Designing a nanobody against a bacterial helix-turn-helix transcriptional regulator

Target sequence: MAQLVEITNLNRSYLIRVFRQAVGMPPFTYLNQIRVRKAKQFLEKGMSVADAAIAVGMSDQSHLTRHFKRIFGITPGCYRKMSTSFKTD

Starting nanobody sequence: EVQLVESGGGLVQPGGSLRLSCAASGGTIRNALMGWFRQAPGKEREFVAAIEESDGLLAYADSVKGRFTISADNSKNTAYLQMNSLKPEDTAVYYCAKIKGGGNRDWGQGTLVTVSS

This is the structural model for those sequences.
């Protein structure tokens, strides 16, 4: 296997195909999963859903909500509320 | 509860630079998620940048990436925002915040940054 540096001389379409074979999903889908997981961390720390969306590079709260719900099964607003409600006196 | 005081704002020409400081007292910023936010006239407060060095968290709004740098100095209990290549659209009151679990936040009073030719 050639080094990754040598692969970067290939066109973008080929690199996308290689990425899909290695990771099992398109690069854009993988990036969104990383963004959603990072957003989850910010929500746990108390960041609002709107701010978390901007912080992870999503255009708005709706965009984050759709991807977050797809990955975790609940909205980021619900998750934030659950994370803060675990705090006991 | 931590008290936050922002400083370093002012009037600057487009392309200029400013360094904002957020001095904390009455509590530590160590292991805390510190954030900078801004509010332009007639607009809602928006996220600019956040850092928590202990957990390796670092984030910027897309509008400031590559131009602004957030940092924290735990020995001085101070967070910083280095703002380079300033644009008129960066004009706003800049607020520092300690973001806490349970939805609580400690906010500073704000410092005005005006970018005008």

The site is largely helical. It combines the target's nonpolar F42, M47, I54 and A55 with charged K38, E44, K45, D51 and R80. The nanobody meets it with all three CDR loops and part of its framework, numbered sequentially rather than by an antibody scheme.

Every structure and binding outcome here comes from computation, not experiment. Each variant is compared with the template, the best design up to that point. Substitutions are always in the nanobody.

Q: What does A to L at position 50 do?

A: It gives a predicted loss. A50, in CDR2, only grazes the target's M47, and with leucine the complex cannot be modelled reliably. There may be too little room for the larger side chain.

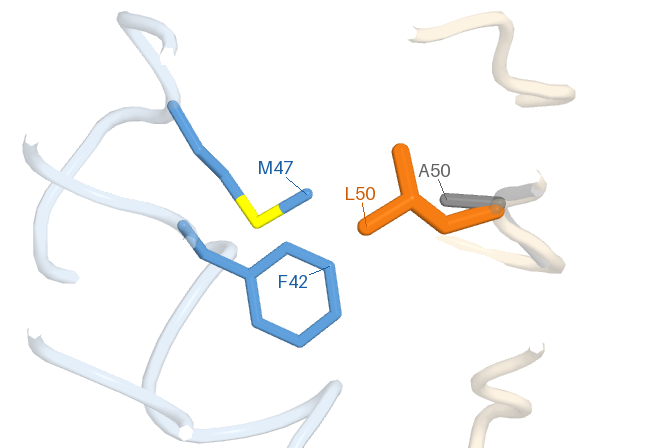
A to L at position 50, overlaid on the template's pose near target F42 and M47, with the old side chain gray, the new one orange and target residues blue. The close-ups each come from a single predicted structure, whose polar contacts are dashed; the description keeps to bonds found in a majority of the models.

Q: How does L to Y at position 58 fare?

A: Predicted affinity is essentially unchanged, and the template stays. Both residues hydrogen-bond to the target's K38 through their backbone, which probably explains the tolerance at this CDR2 position. Nanobody F47 loses its contact with target D51 at no evident cost.

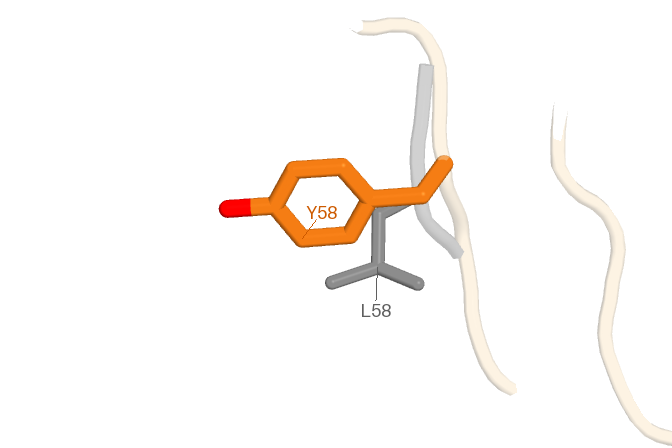
L to Y at position 58, with no target residue near enough to be drawn.

Q: What about K to Q at position 100 with R to V at position 105?

A: The predicted effect is negative. In CDR3, K100 only brushes the target's K45 and G46, while R105 forms a salt bridge with target D51, despite lying near the positive R80. The variant has no dependable pose. Valine cannot keep that bridge, a plausible cause, though neither substitution is tested alone.

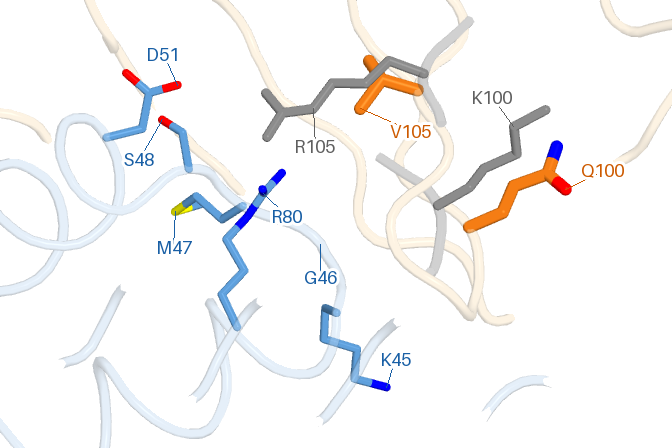
The substitutions at 100 and 105, overlaid on the template's pose near target K45, G46, D51 and R80.

Q: What follows from G to R at position 101?

A: A large predicted gain makes this variant the template. Glycine in CDR3 hardly reaches the target's K45. Arginine lies against that lysine and hydrogen-bonds to the backbone of target E44, so its length and polar tip appear to engage surface that glycine leaves unused.

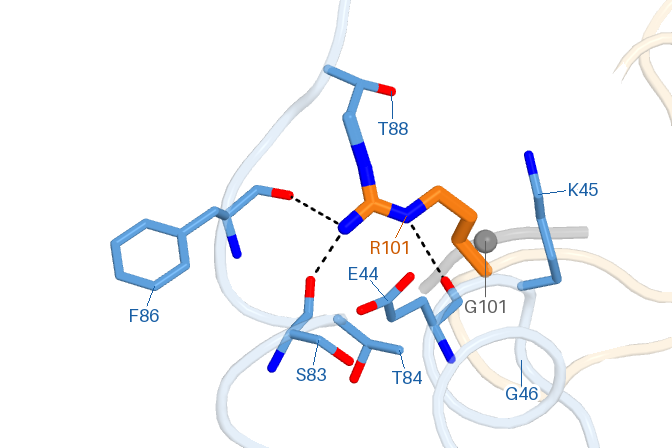
G to R at position 101, with target E44, K45, G46 and S83.

Q: How do E to I at position 52 and L to M at position 57 fare together?

A: The pair is expected to reduce affinity. In CDR2, I52 contacts the target's F42 and K45 but lacks glutamate's salt bridge to K45. M57 keeps target Q41 and F42 and trades K45 for K38. Nanobody N31 gains a backbone hydrogen bond to K45, but D55 loses its bridge to that lysine and I99 loses target M47. Leaving K45 without either acidic partner may contribute.

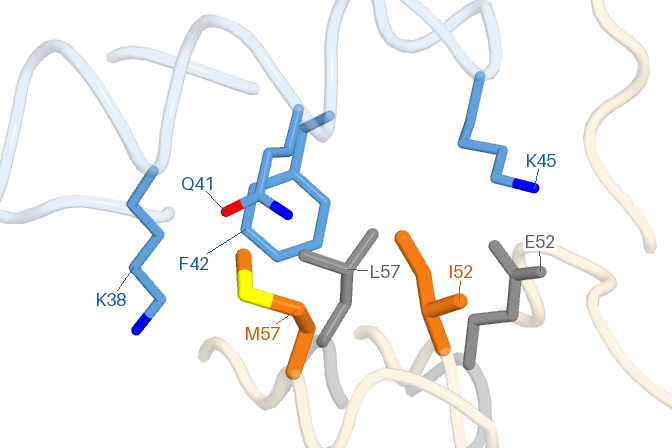
The substitutions at 52 and 57, with target K38, Q41, F42 and K45.

Q: What comes of L to G at position 33 with G to N at position 103?

A: The predicted loss is large, and the binding geometry becomes uncertain. L33, in CDR1, rests on the target's F42 and K45, whereas G103, in CDR3, only skims target G46 and R80. Removing the leucine could leave a cavity, although asparagine may share the blame.

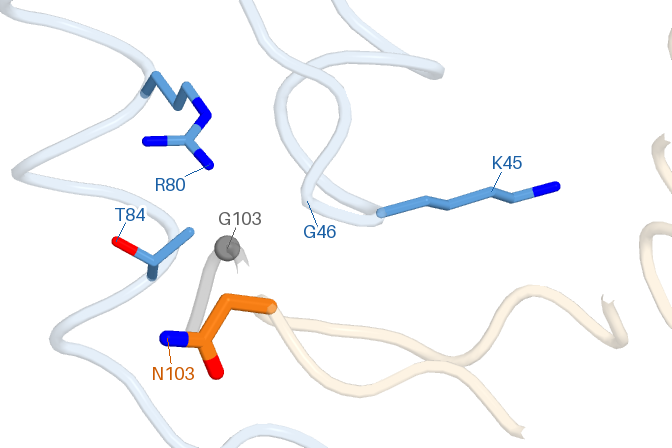
G to N at position 103, with target K45, G46, R80 and T84.

Q: What does A to D at position 59 do?

A: It is expected to reduce affinity sharply. A59, in CDR2, sits against the target's F42 and A55, and aspartate yields no credible complex. A larger, charged group is probably costly to bury against these nonpolar residues.

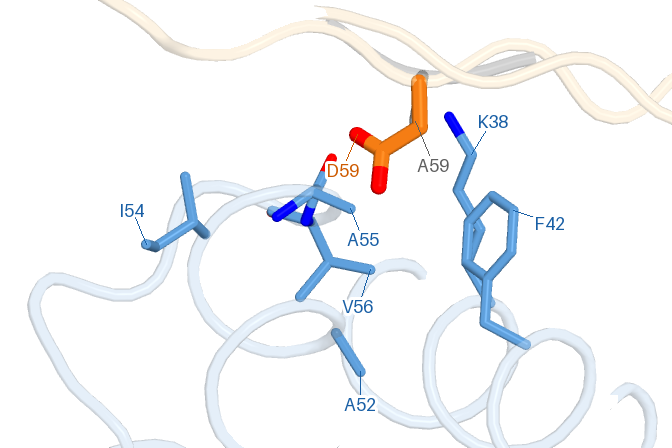
A to D at position 59, overlaid on the template's pose near target K38, F42 and A55.

Q: What happens with L to I at position 33?

A: The predicted effect is strongly negative. Leucine's contacts with the target's F42 and K45 give way to an unreliable model. Isoleucine is equally large and oily but branches nearer the backbone, which suggests that shape matters here.

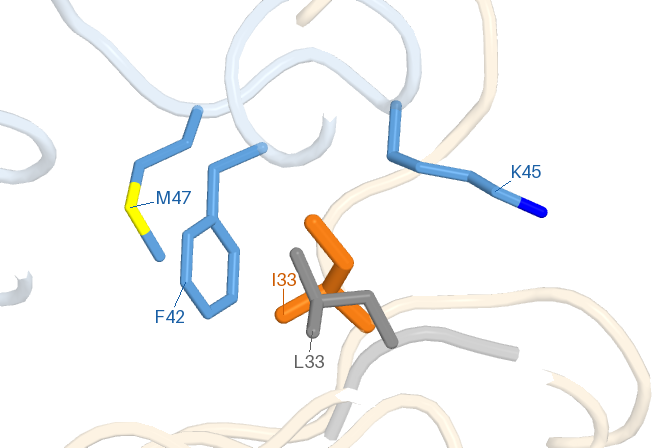
L to I at position 33, with target F42, K45 and M47.

Q: And R to D at position 101?

A: This brings a large predicted loss, with no trustworthy pose. Aspartate is too short to copy arginine's contact with the target's K45 and cannot donate its hydrogen bond to the E44 backbone. Its negative charge may also be unwelcome near that glutamate.

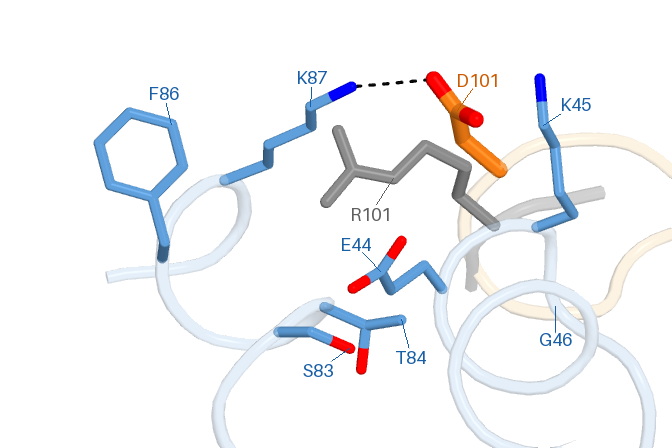
R to D at position 101, with target E44, K45, S83 and K87.

Q: How does D to S at position 55 fare?

A: The predicted effect is neutral, so the template stays. Serine gives up this CDR2 position's salt bridge to the target's K45 and finds no lasting partner, and nanobody L57 also loses contact with K45. The bridge seems dispensable here, perhaps because nanobody E52 supplies another.

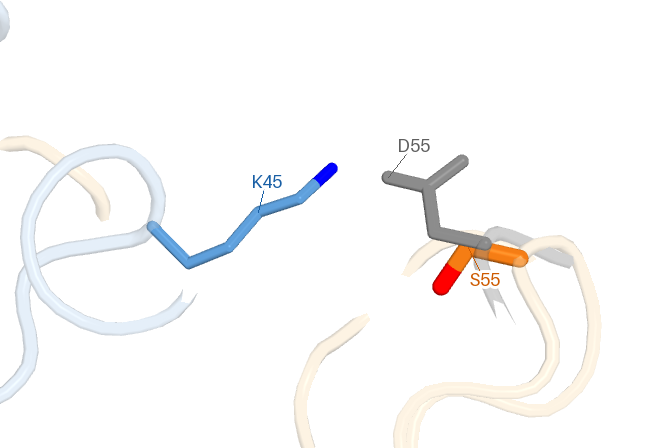
D to S at position 55, with target K45.

Q: What is the effect of L to F at position 57?

A: It is expected to reduce affinity greatly. Leucine nestles against the target's Q41, F42 and K45, while the phenylalanine variant cannot be placed with confidence. A broad, rigid ring may not fit among them.

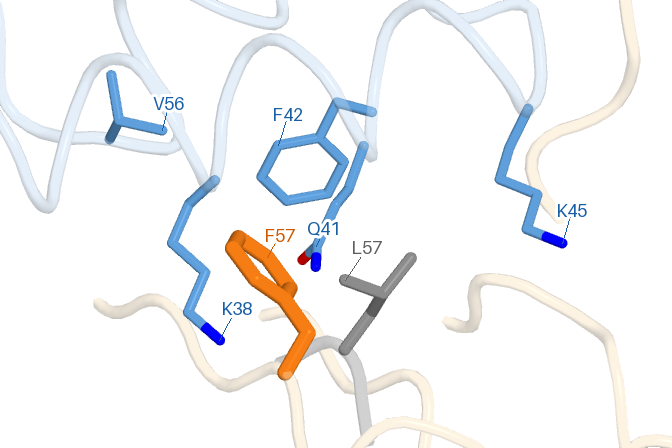
L to F at position 57, with target K38, Q41, F42 and K45.

Q: What about E to H at position 52 with L to I at position 58?

A: Together they give a predicted gain and become the template. H52 still lies against the target's K45, without the salt bridge, and I58 keeps the backbone hydrogen bond to target K38. Nanobody L57 adds contact with K38, and R101 with target K87. This extra packing may help, but neither substitution can be credited separately.

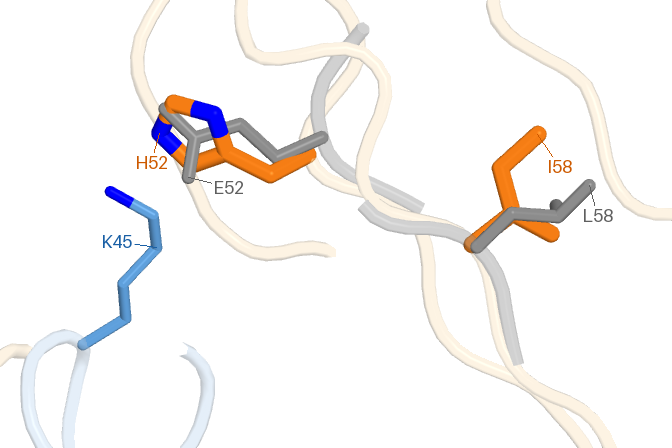
The substitutions at 52 and 58, with target K45.

Q: What follows from H to Q at position 52, K to E at position 100 and R to E at position 101?

A: The predicted effect is strongly negative, and no convincing complex emerges. In the template, H52 touches the target's K45 and K100 its D89. R101 contacts target K45 and K87 and hydrogen-bonds with E44, S83 and D89. Two new acids near E44 and D89 could be repelled, consistent with aspartate's result at 101, though the three effects cannot be separated.

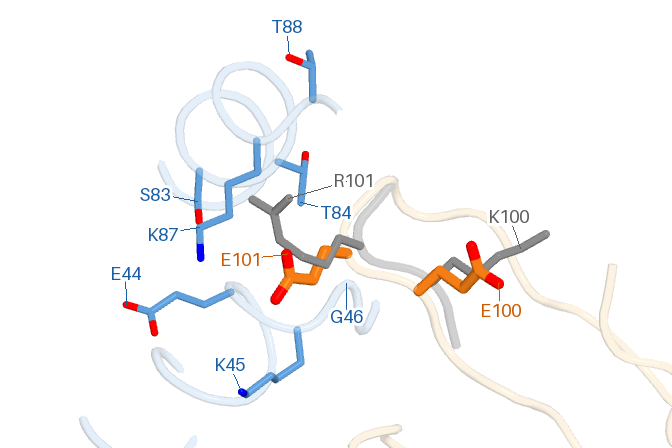
The substitutions at 100 and 101, with target E44, K45, S83 and K87.

Q: How do L to G at position 57 and I to V at position 58 fare?

A: The result is a large predicted loss, with the pose in doubt. Glycine removes the side chain that meets the target's K38, Q41 and F42. That seems the likelier cause, since position 58 bonds to K38 through its backbone and accepts several side chains.

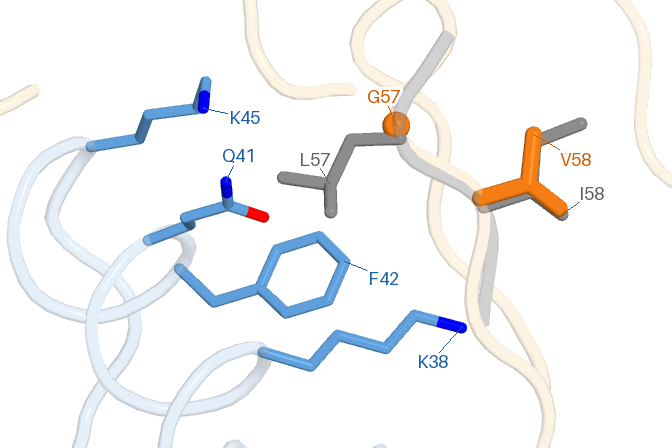
The substitutions at 57 and 58, with target K38, Q41, F42 and K45.

Q: What does L to I at position 33 do in the present template?

A: It is expected to reduce affinity markedly. Leucine now touches the target's F42, K45 and M47, and isoleucine keeps only the last two. Nanobody D55 adds packing against K45, which apparently does not make up for F42.

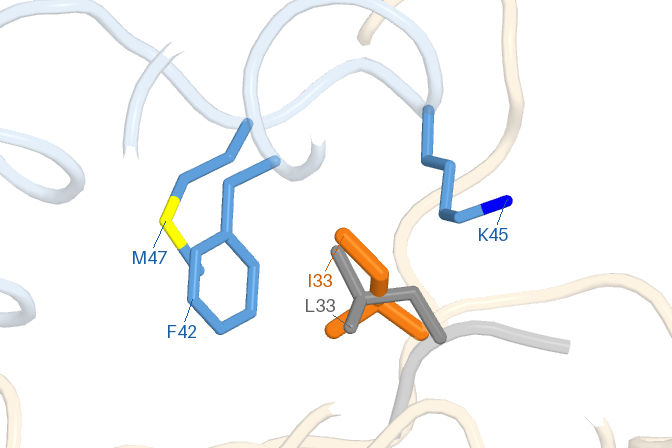
L to I at position 33, with target F42, K45 and M47.

Q: And L to V at position 33?

A: The predicted loss is large. Valine keeps the target's F42 and K45 but misses M47, and nanobody R101 loses its packing against target K45 and K87. Nanobody F37, A50 and R105 gain contacts with target D51, F42 and S48 respectively, to no avail. Like isoleucine, valine branches early and seems unable to span leucine's three partners.

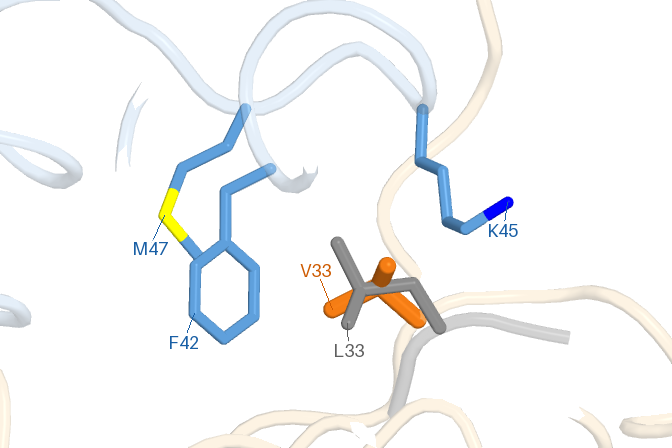
L to V at position 33, with target F42, K45 and M47.

Q: What comes of E to D at position 53, A to G at position 59 and K to W at position 100?

A: The trio is expected to enhance affinity and becomes the template. Position 53, in CDR2, has no persistent target partner either way. W100 loses lysine's contact with the target's D89 and only brushes K45 and G46. G59 touches target F42 and A55 more lightly than alanine, but neighbouring nanobody Y60 gains a backbone-to-backbone hydrogen bond with A55. Glycine may let the backbones approach, though no variant isolates its effect.

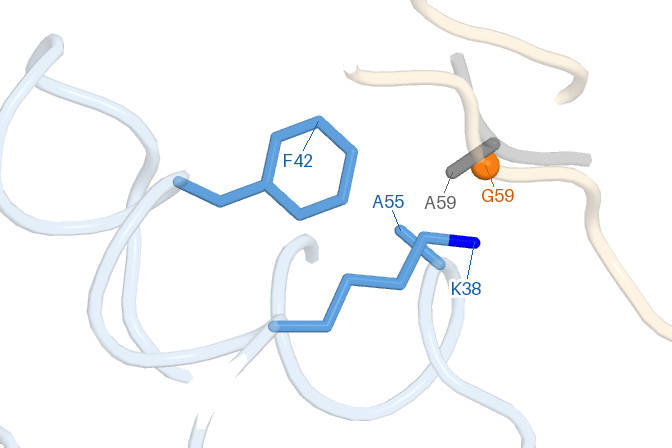
A to G at position 59, with target K38, F42 and A55.

Q: What happens with I to R at position 99?

A: A large predicted loss follows. I99, in CDR3, covers the target's G46 and M47, whereas arginine holds no stable contact. The nanobody moves, and its F47 also loses target M47. A long, charged side chain appears ill suited to this nonpolar patch.

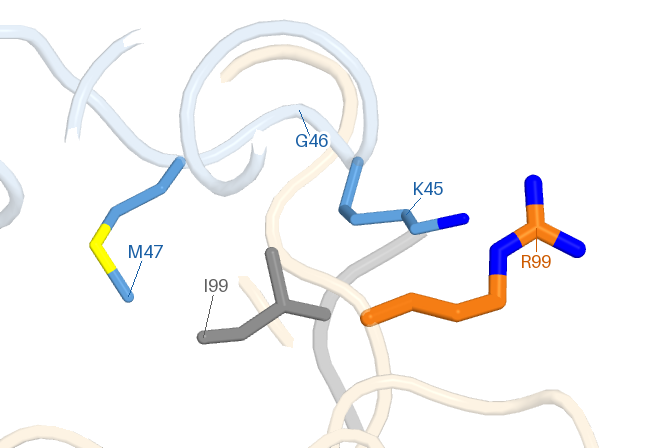
I to R at position 99, with target K45, G46 and M47.

Q: How do H to N at position 52, D to Y at position 55 and G to A at position 103 fare?

A: The predicted effect is strongly negative, and the model is unreliable. The substitutions replace both H52, which leans on the target's K45, and D55, now its only salt-bridge partner. They also add a methyl group where G103 skims target G46 and R80. Any of the three could be responsible.

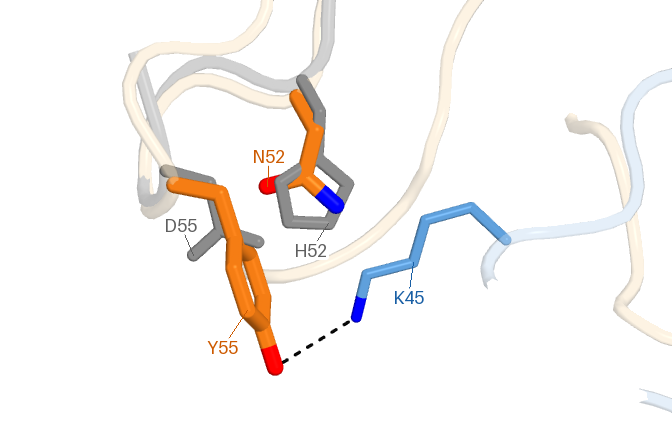
The substitutions at 52 and 55, with target K45.

The best design overall carries H52, D53, I58, G59, W100 and R101. It has a confidently modelled interface and a large predicted gain over the start.

Its sequence: EVQLVESGGGLVQPGGSLRLSCAASGGTIRNALMGWFRQAPGKEREFVAAIHDSDGLIGYADSVKGRFTISADNSKNTAYLQMNSLKPEDTAVYYCAKIWRGGNRDWGQGTLVTVSS

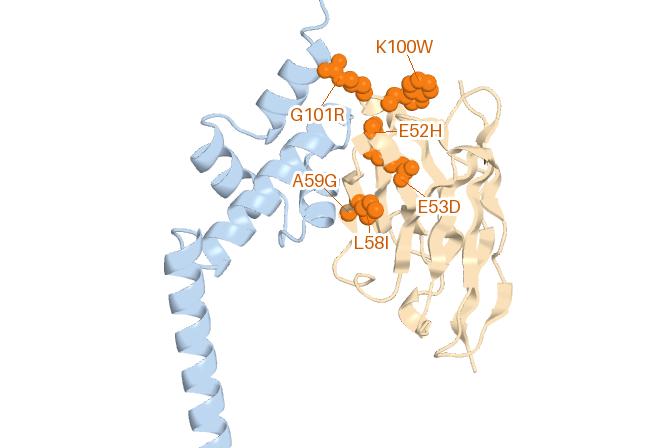
The whole final complex, with the target pale blue, the nanobody pale orange and side chains that differ from the start as orange spheres.

The predictions favor a closely fitted nonpolar core. Nanobody L33 and L57 surround the target's F42, I99 covers target G46 and M47, and framework F47, never varied, meets target M47, D51, I54 and A55. Position 59 does best small, beside the backbone hydrogen bonds from nanobody I58 and Y60 to target K38 and A55. The side chain at 58 is more forgiving.

Around that core, they favor arginine at 101, which in the final model hydrogen-bonds to the target's S83 backbone and rests against K87 despite their like charges. Nanobody H52 and D55 attend target K45, where one salt bridge seems sufficient, and R105 pairs with target D51. They disfavor early-branching side chains at 33, leucine's bulk at 50, an aromatic ring at 57, a charged residue at 59 or 99, and an acid at 101.